Fitting a nanobody to the helices of an HPt domain

How does a binder hold a surface that is partly oily and partly acidic? At this site, on an HPt domain-containing protein from Colwelliaceae, leucine, valine, methionine and tyrosine side chains lie close to a glutamate and an aspartate. Nonpolar groups gain from being hidden from water, whereas carboxylates need either water or a polar partner.

The target sequence was: MALTQHHHIDLTLINGYLEALDIVVIQQMLDLYIQQSELNLTAINSAVVNADQKTWQEQCHKMKGSAASAGLSQVHQKLILLEKSTEDSEIKAQHLHELRLLNQQAVAAFQQWLKEQ

The starting nanobody was: QVQLQESGGGLVQPGGSLRLSCAASGFDFSLNRVSWVRQAPGEGREWVSSIRIRKGTTYYDDSVKGRFTIARDNVKNTLYLLMDSLKSDDTAVYYCTTKVFSWGQFGLIEVWGQGTQVTVSS

Here is the predicted structure of the unmutated complex.
């Protein structure tokens, strides 16, 4: 059993979704999360480049909400830490790199979970 | 606008039959688990039956198994509860209910109909 899948996704939440909804809807939800998170990450990158604290906070906040509702626990926790950070652009760029990797891992774990259903 | 509307209730003698309807609008009914729930006066809600619409899998409470049949008509976006061998204990307001995912609220929301009264007179 791959323990990393359990850490990336909130199984209680997404099993609750599966009880109420057809799995086709859950795949659609994940697809929309992927699209929206890519937009958020692009805007966060621009905020780092431009030292734009307002955009950084707004986009981290939006992505935080989407990650929580999609059950991406580790992505959600990272964004809680990042949202109100006033660190300089070099440190924020490193955080963004880590966030991108974490998001890719979480999405992969969710996709693997869907295949097992 | 997501809505459910029940109909088909009425007054019936013990041993009689009724067919309840639940018409759905504002969402893709075929992608949901939909349930019938009943509530007698002064009592809590009691789950009766469910169906996963696309798969056709049905579930029944033991108290109605063999007497009630849940069925769907995907063309009309309508769910039915066929009730046979009705007993006085079946007297209740019958609701259909489901959960839909709302991106605006970013989560599941419950949708309930207004209910239809079934009365089994002794």
């Amino acid at each position: 059993m791959a323990l990393t899948q359990h850490h990336h996704i909130d199984l209680t939440l997404i099993n609750g979704y599966l009880e109420a909804l057809d799995i086709v809807v859950i795949q659609q939800m994940l697809d929309l999360y992927i699209q929206q998170s890519e937009l958020n990450l692009t805007a966060i990158n621009s905020a780092v480049v431009n030292a734009d604290q307002k955009t950084w906070q707004e986009q981290c906040h939006k992505m935080k909400g989407s990650a929580a509702s999609a059950g991406l626990s580790q992505v959600h926790q990272k964004l809680i830490l990042l949202e109100k950070s006033t660190e300089d652009s070099e440190i924020k760029a490193q955080h963004l790199h880590e966030l991108r990797l974490l998001n890719q891992q979480a999405v992969a774990a969710f996709q693997q979970w869907l295949k097992e259903q | 606008q997501v809505q459910l509307q029940e109909s088909g209730g009425g007054l019936v003698q013990p041993g009689g039959s009724l067919r309840l309807s639940c018409a759905a609008s504002g969402f893709d009914f075929s992608l949901n688990r939909v349930s019938w729930v009943r509530q007698a006066p002064g009592e809590g809600r009691e789950w009766v039956s469910s169906i996963r619409i696309r798969k056709g899998t049905t579930y029944y409470d033991d108290s109605v198994k063999g007497r009630f049949t849940i069925a769907r008509d995907n063309v009309k976006n309508t769910l039915y509860l066929l009730m046979d061998s009705l007993k006085s204990d079946d007297t209740a307001v019958y609701y259909c209910t489901t959960k839909v995912f709302s991106w605006g609220q970013f989560g599941l929301i419950e949708v309930w109909g207004q209910g239809t009264q079934v009365t089994v007179s002794s």

Every structure and outcome here was computed, and none was measured. Residues are numbered sequentially along each chain, with no antibody numbering scheme.

In the starting model, the nanobody's Arg33 in CDR1 and Arg54 in CDR2 formed salt bridges with target Glu19 and Asp22, respectively. From CDR3, Phe101, Trp103, Phe106 and Leu108 lay against the target's helices. A script made each variant from the best design so far, which we will call the parent.

The first variant, K55R, was computed to be about neutral. Lysine at this CDR2 position only grazed target Asp22, and arginine, with the same charge, did likewise. Binder Arg33 and Arg52 settled against target Ala20 and Glu19 without evident benefit, and the parent stayed.

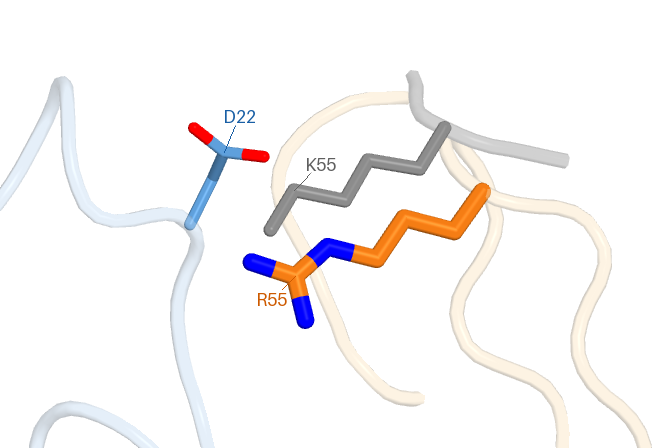
K55R is shown beside target Asp22, with the old side chain in gray, the new one in orange and the target in blue. In every panel, a dashed line is a polar contact in that particular model; a bond that most other predictions lack is treated as absent in the text.

L108F, in CDR3, was computed to be unfavorable. The leucine had rested on target Tyr17 and Leu21, but with phenylalanine the nanobody could not be placed reliably. A rigid ring may have been a poor match for that space.

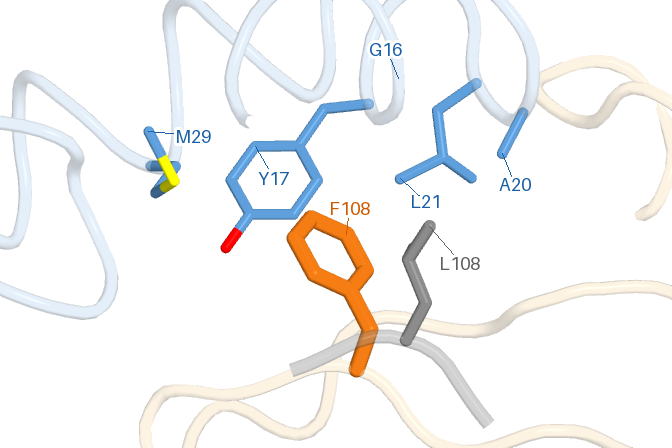
L108F is shown with target Tyr17, Ala20, Leu21 and Met29.

For W103F, the prediction hardly moved. Tryptophan had covered target Met29 and Leu32, and phenylalanine kept both while reaching Gln28. The smaller ring apparently served about as well, and the edit was not kept.

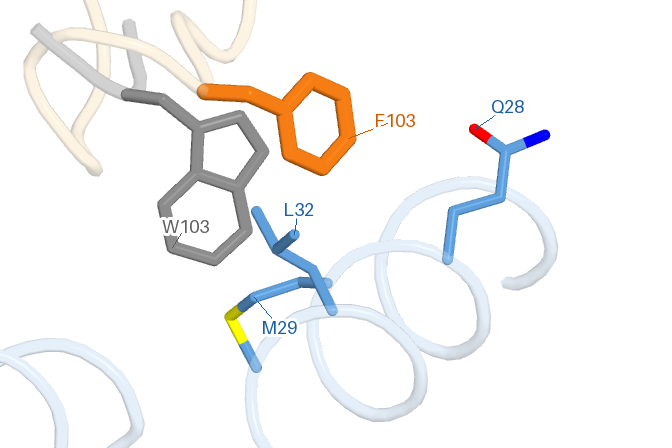
W103F is shown with target Gln28, Met29 and Leu32.

N32V, in CDR1, was computed to be favorable and gave a new parent. Asparagine had lightly brushed target Ala20 and Leu21, and valine merely brushed Ala20, so the contacts did not explain the gain. Valine may have helped shape the loop itself.

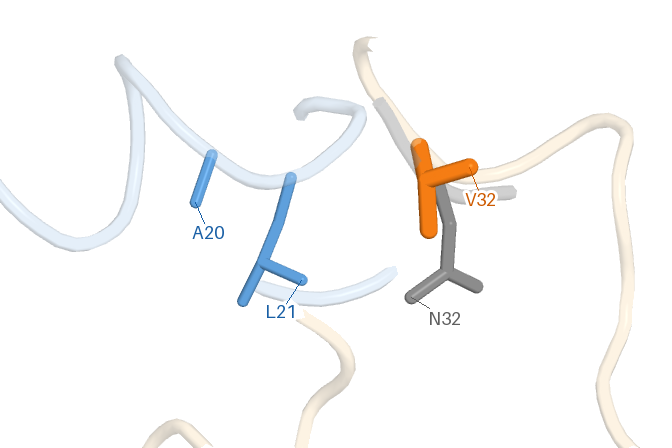
N32V is shown near target Ala20 and Leu21.

Adding F101W in CDR3 was also computed to be favorable, and it was carried forward with N32V. In the parent, phenylalanine lay across target Leu21, Val25 and Met29. Tryptophan retained these and extended to Tyr17, so its larger ring system probably buried more of the nonpolar patch.

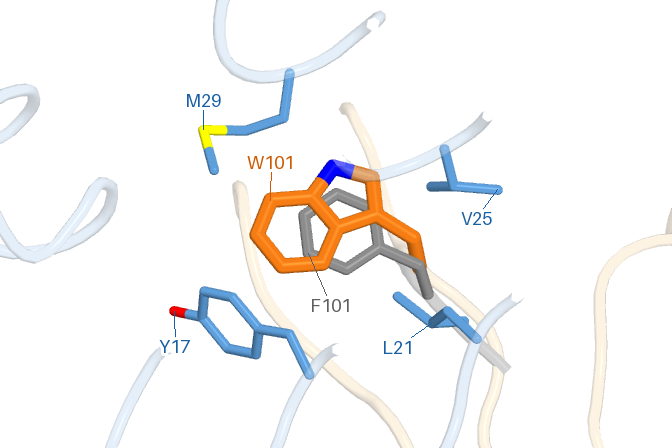
F101W is shown with target Tyr17, Leu21, Val25 and Met29.

On this parent, W103F again made no clear computed difference and was left behind. Either ring covered target Gln28, Met29 and Leu32. Elsewhere, binder Phe106 gained target Tyr33, while binder Leu108 lost target Ala20.

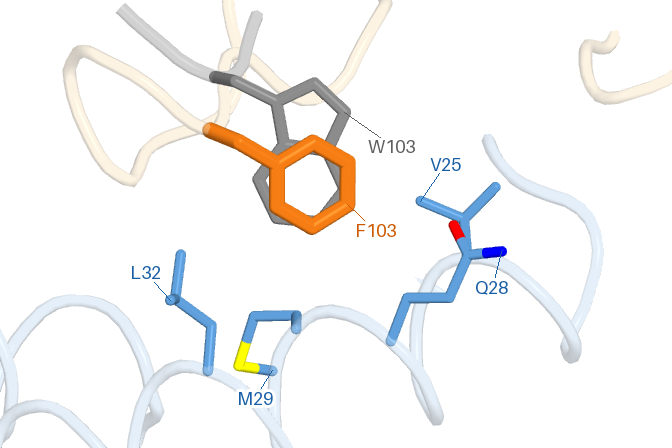
W103F is shown with target Val25, Gln28, Met29 and Leu32.

V32I was computed to be strongly unfavorable. Valine had only skimmed target Ala20 and Leu21, yet an extra methylene group left no dependable model of the complex. Together with the asparagine result, this suggested a position suited to something nonpolar but small.

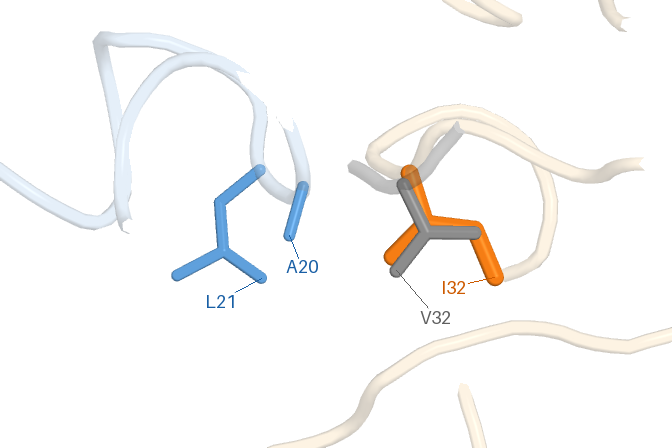
V32I is laid onto the parent's pose, near target Ala20 and Leu21.

Trimming a CDR3 side chain with W103A was computed to be unfavorable. Where tryptophan had spanned target Gln28, Met29 and Leu32, alanine scarcely reached Leu32, and binder Leu108 lost target Ala20. A methyl group presumably left too much of the helix uncovered.

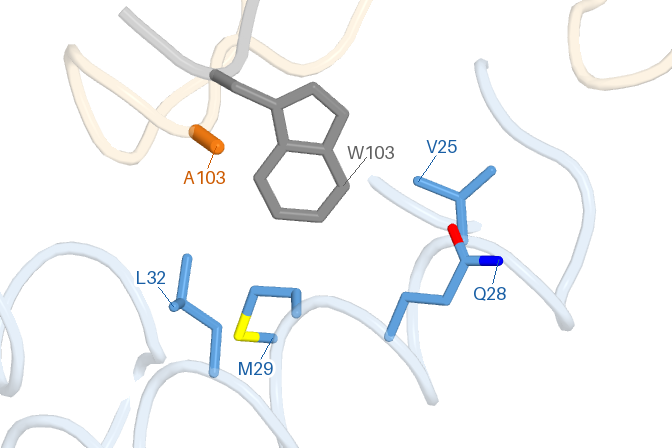
W103A is shown with target Val25, Gln28, Met29 and Leu32.

Back in CDR1, the computed effect of L31I was strongly unfavorable. Leucine had nestled against target Asp22 and Val25, with a hydrogen bond joining its backbone to that of Asp22. Its isomer gave no trustworthy pose. Isoleucine branches right beside the backbone, which may have disturbed that close approach.

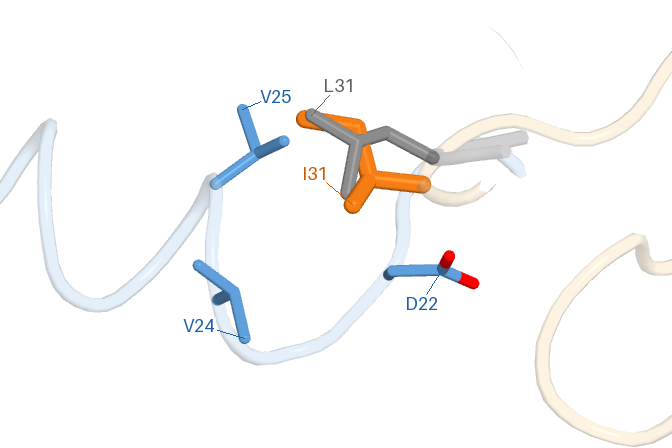
L31I is shown with target Asp22, Val24 and Val25.

L108H, too, was computed to be strongly unfavorable. The parent's leucine sat among target Tyr17, Ala20 and Leu21, whereas with histidine the nanobody's placement became uncertain. A flat, polar ring probably suited neither the shape nor the chemistry of this spot.

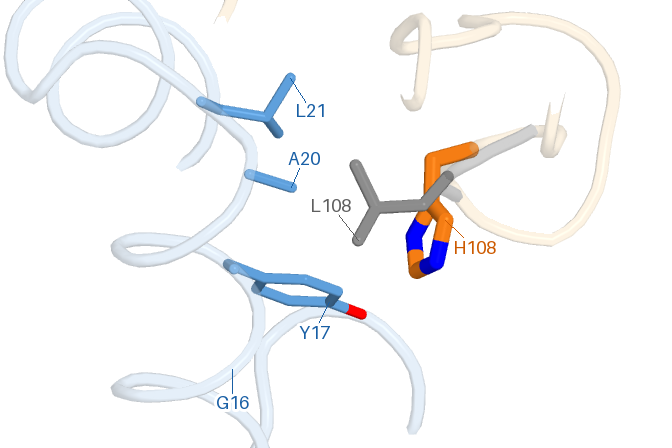
L108H is shown with target Gly16, Tyr17, Ala20 and Leu21.

W101L came out unfavorable in the computation. Leucine kept target Val25 and Met29 but gave up Tyr17 and Leu21. Binder Leu108 also lost target Ala20, and new CDR1 contacts with target Val24 and Ala20 did not compensate. Position 101 seemed to need reach as well as oiliness.

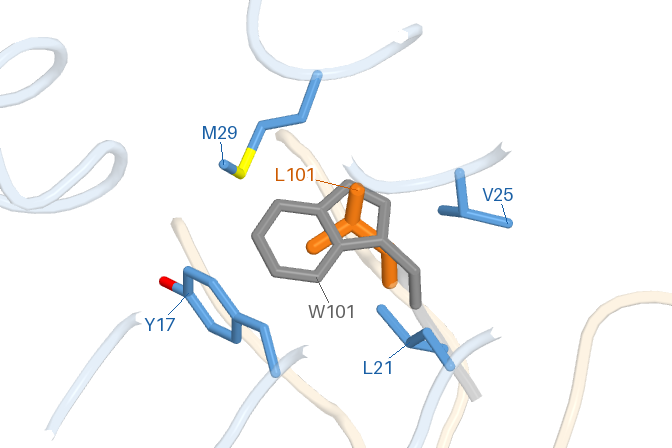
W101L is shown with target Tyr17, Leu21, Val25 and Met29.

F106I, also in CDR3, was computed to be roughly neutral, so phenylalanine stayed. The ring had leaned on target Met29 and Ser69, while isoleucine only grazed Ser69, and binder Leu31 picked up target Val24. In this parent, the ring's contacts appeared to be dispensable.

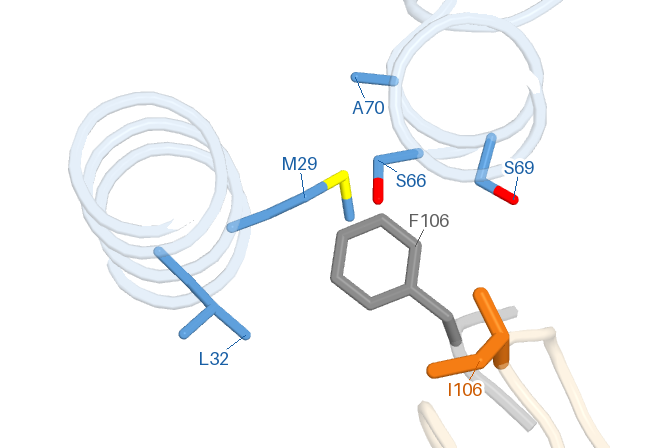
F106I is shown with target Met29, Leu32, Ser66, Ser69 and Ala70.

Next door, G107E was computed to be strongly favorable, and it joined N32V and F101W in the parent. Glycine had made no consistent contact, and glutamate did little more than brush target Ser69, which could not account for so large a gain. However, binder Trp103 now reached target Val25, and binder Phe106 reached target Tyr33. Replacing a flexible glycine may have steadied CDR3 in a shape that presented those rings better. Whether the charge mattered was not tested.

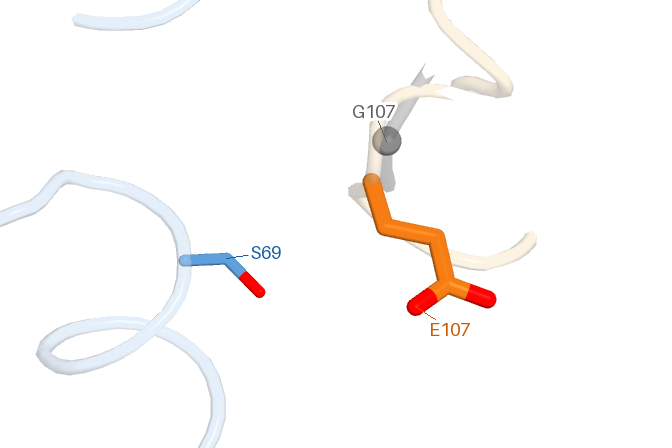
G107E is shown beside target Ser69.

The reversion W101F was computed to be strongly unfavorable. Phenylalanine held on to target Leu21, Val25 and Met29 but lost the tryptophan's contacts with Tyr17 and Ser69. Binder Phe106 also came away from target Leu32, Tyr33 and Ser66, suggesting that the tryptophan helped seat the rest of the loop.

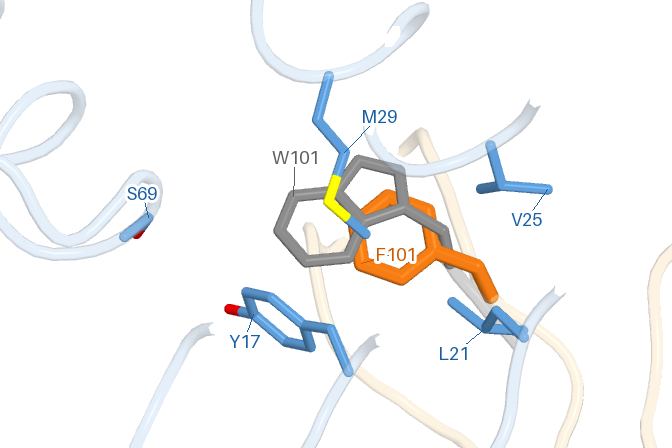
W101F is shown with target Tyr17, Leu21, Val25, Met29 and Ser69.

With W103Q, the computed outcome was again strongly unfavorable. Tryptophan by now stretched over target Val25, Gln28, Met29 and Leu32, and glutamine made only glancing contact with Leu32. Binder Phe106 gained target Ala70, while binder Leu108 lost target Ala20. A flexible, polar amide was probably a poor cover for this largely nonpolar face.

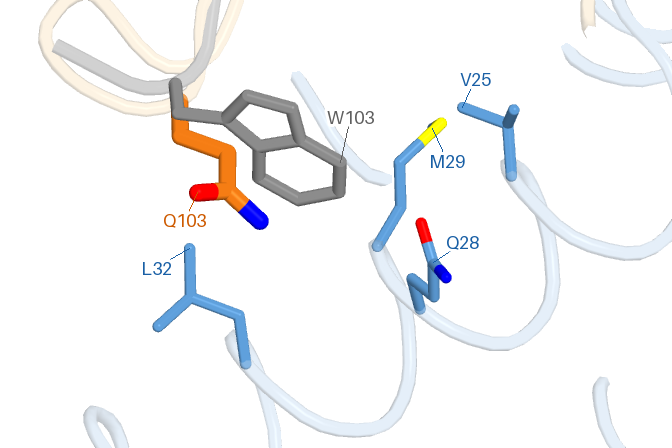
W103Q is shown with target Val25, Gln28, Met29 and Leu32.

W103H was likewise computed to be strongly unfavorable. Histidine kept target Gln28 and Leu32 but lost Val25 and Met29, with the same shifts elsewhere as for glutamine. Since phenylalanine had been tolerated in earlier parents, the position seemed to call for a ring that was also hydrophobic.

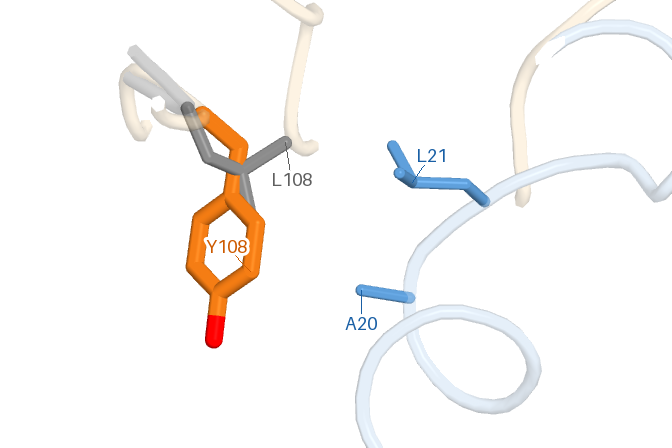
L108Y is shown with target Ala20 and Leu21.



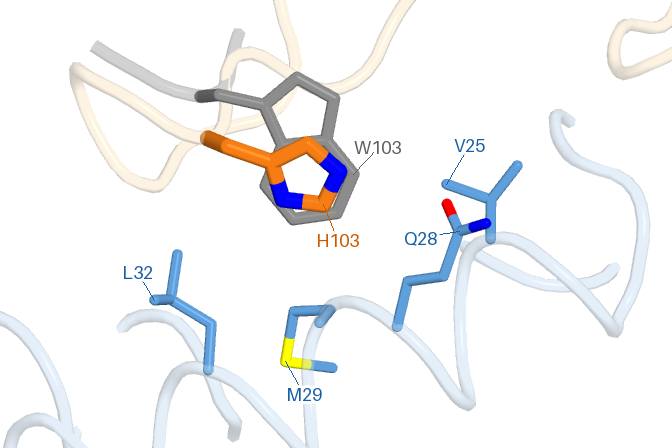
W103H is shown with target Val25, Gln28, Met29 and Leu32.

Between those two edits at position 103, and from the same parent, came L108Y, which was computed to be strongly unfavorable. Tyrosine kept the leucine's contacts with target Ala20 and Leu21 but lost Tyr17. The backbone hydrogen bond between binder Arg33 and target Ala20 disappeared, and binder Phe106 left target Leu32 and Tyr33. Every ring tried here fared worse than leucine, perhaps by shifting the nanobody out of position.

Enlarging a ring with F106W was computed to be unfavorable. Both side chains lay against target Met29, Leu32, Tyr33, Ser66 and Ser69, and the hydrogen bond from the binder's backbone to Ser69 persisted. The contacts offered no explanation for the loss.

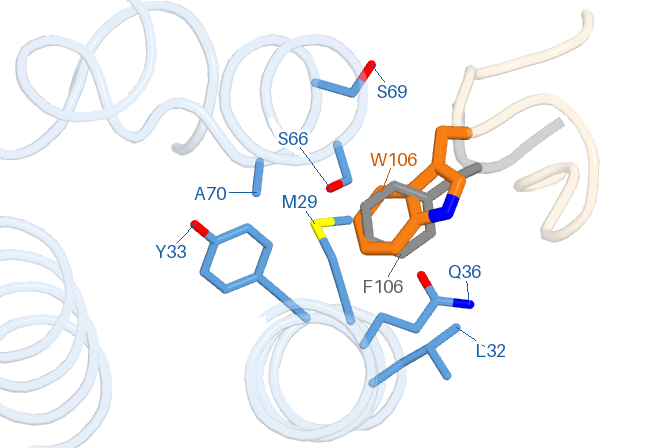
F106W is shown with target Met29, Leu32, Tyr33, Ser66 and Ser69.

The best design overall carried N32V/F101W/G107E. It was computed to be far more favorable than the start, and its interface was predicted with confidence.

Its sequence was: QVQLQESGGGLVQPGGSLRLSCAASGFDFSLVRVSWVRQAPGEGREWVSSIRIRKGTTYYDDSVKGRFTIARDNVKNTLYLLMDSLKSDDTAVYYCTTKVWSWGQFELIEVWGQGTQVTVSS

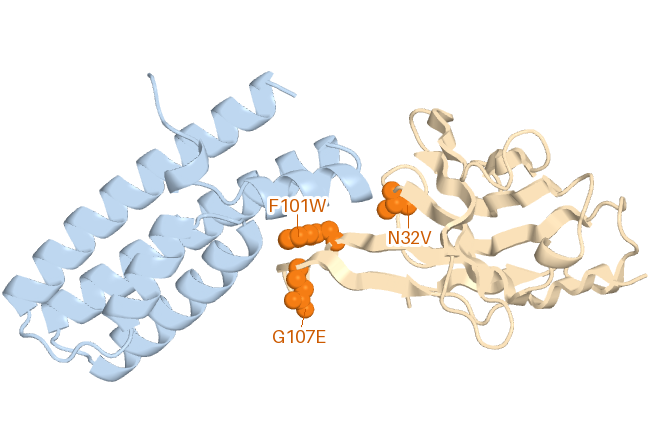
The whole complex is shown with the target in pale blue, the binder in pale orange and the N32V/F101W/G107E side chains as orange spheres.

So what did this target want from a binder? The predictions favored a broad hydrophobic CDR3 surface against its helices. That meant tryptophan at binder position 101, reaching from target Tyr17 to Met29, and a hydrophobic ring at 103 over target Met29 and Leu32. It also meant leucine at 108 against target Tyr17, Ala20 and Leu21, and phenylalanine at 106 near target Ser69, although isoleucine matched it in an earlier parent. At the acidic edge, the model retained salt bridges from binder Arg33 and Arg54 and hydrogen bonds from binder Arg52 to the target's backbone, though these arginines were never varied. Binder Leu31 paired its backbone with that of target Asp22.

The predictions also favored valine at binder position 32 and glutamate at 107, both of which hardly met the target. They argued against isoleucine at 31 or 32, smaller side chains at 101, small or polar ones at 103, tryptophan at 106 and rings at 108.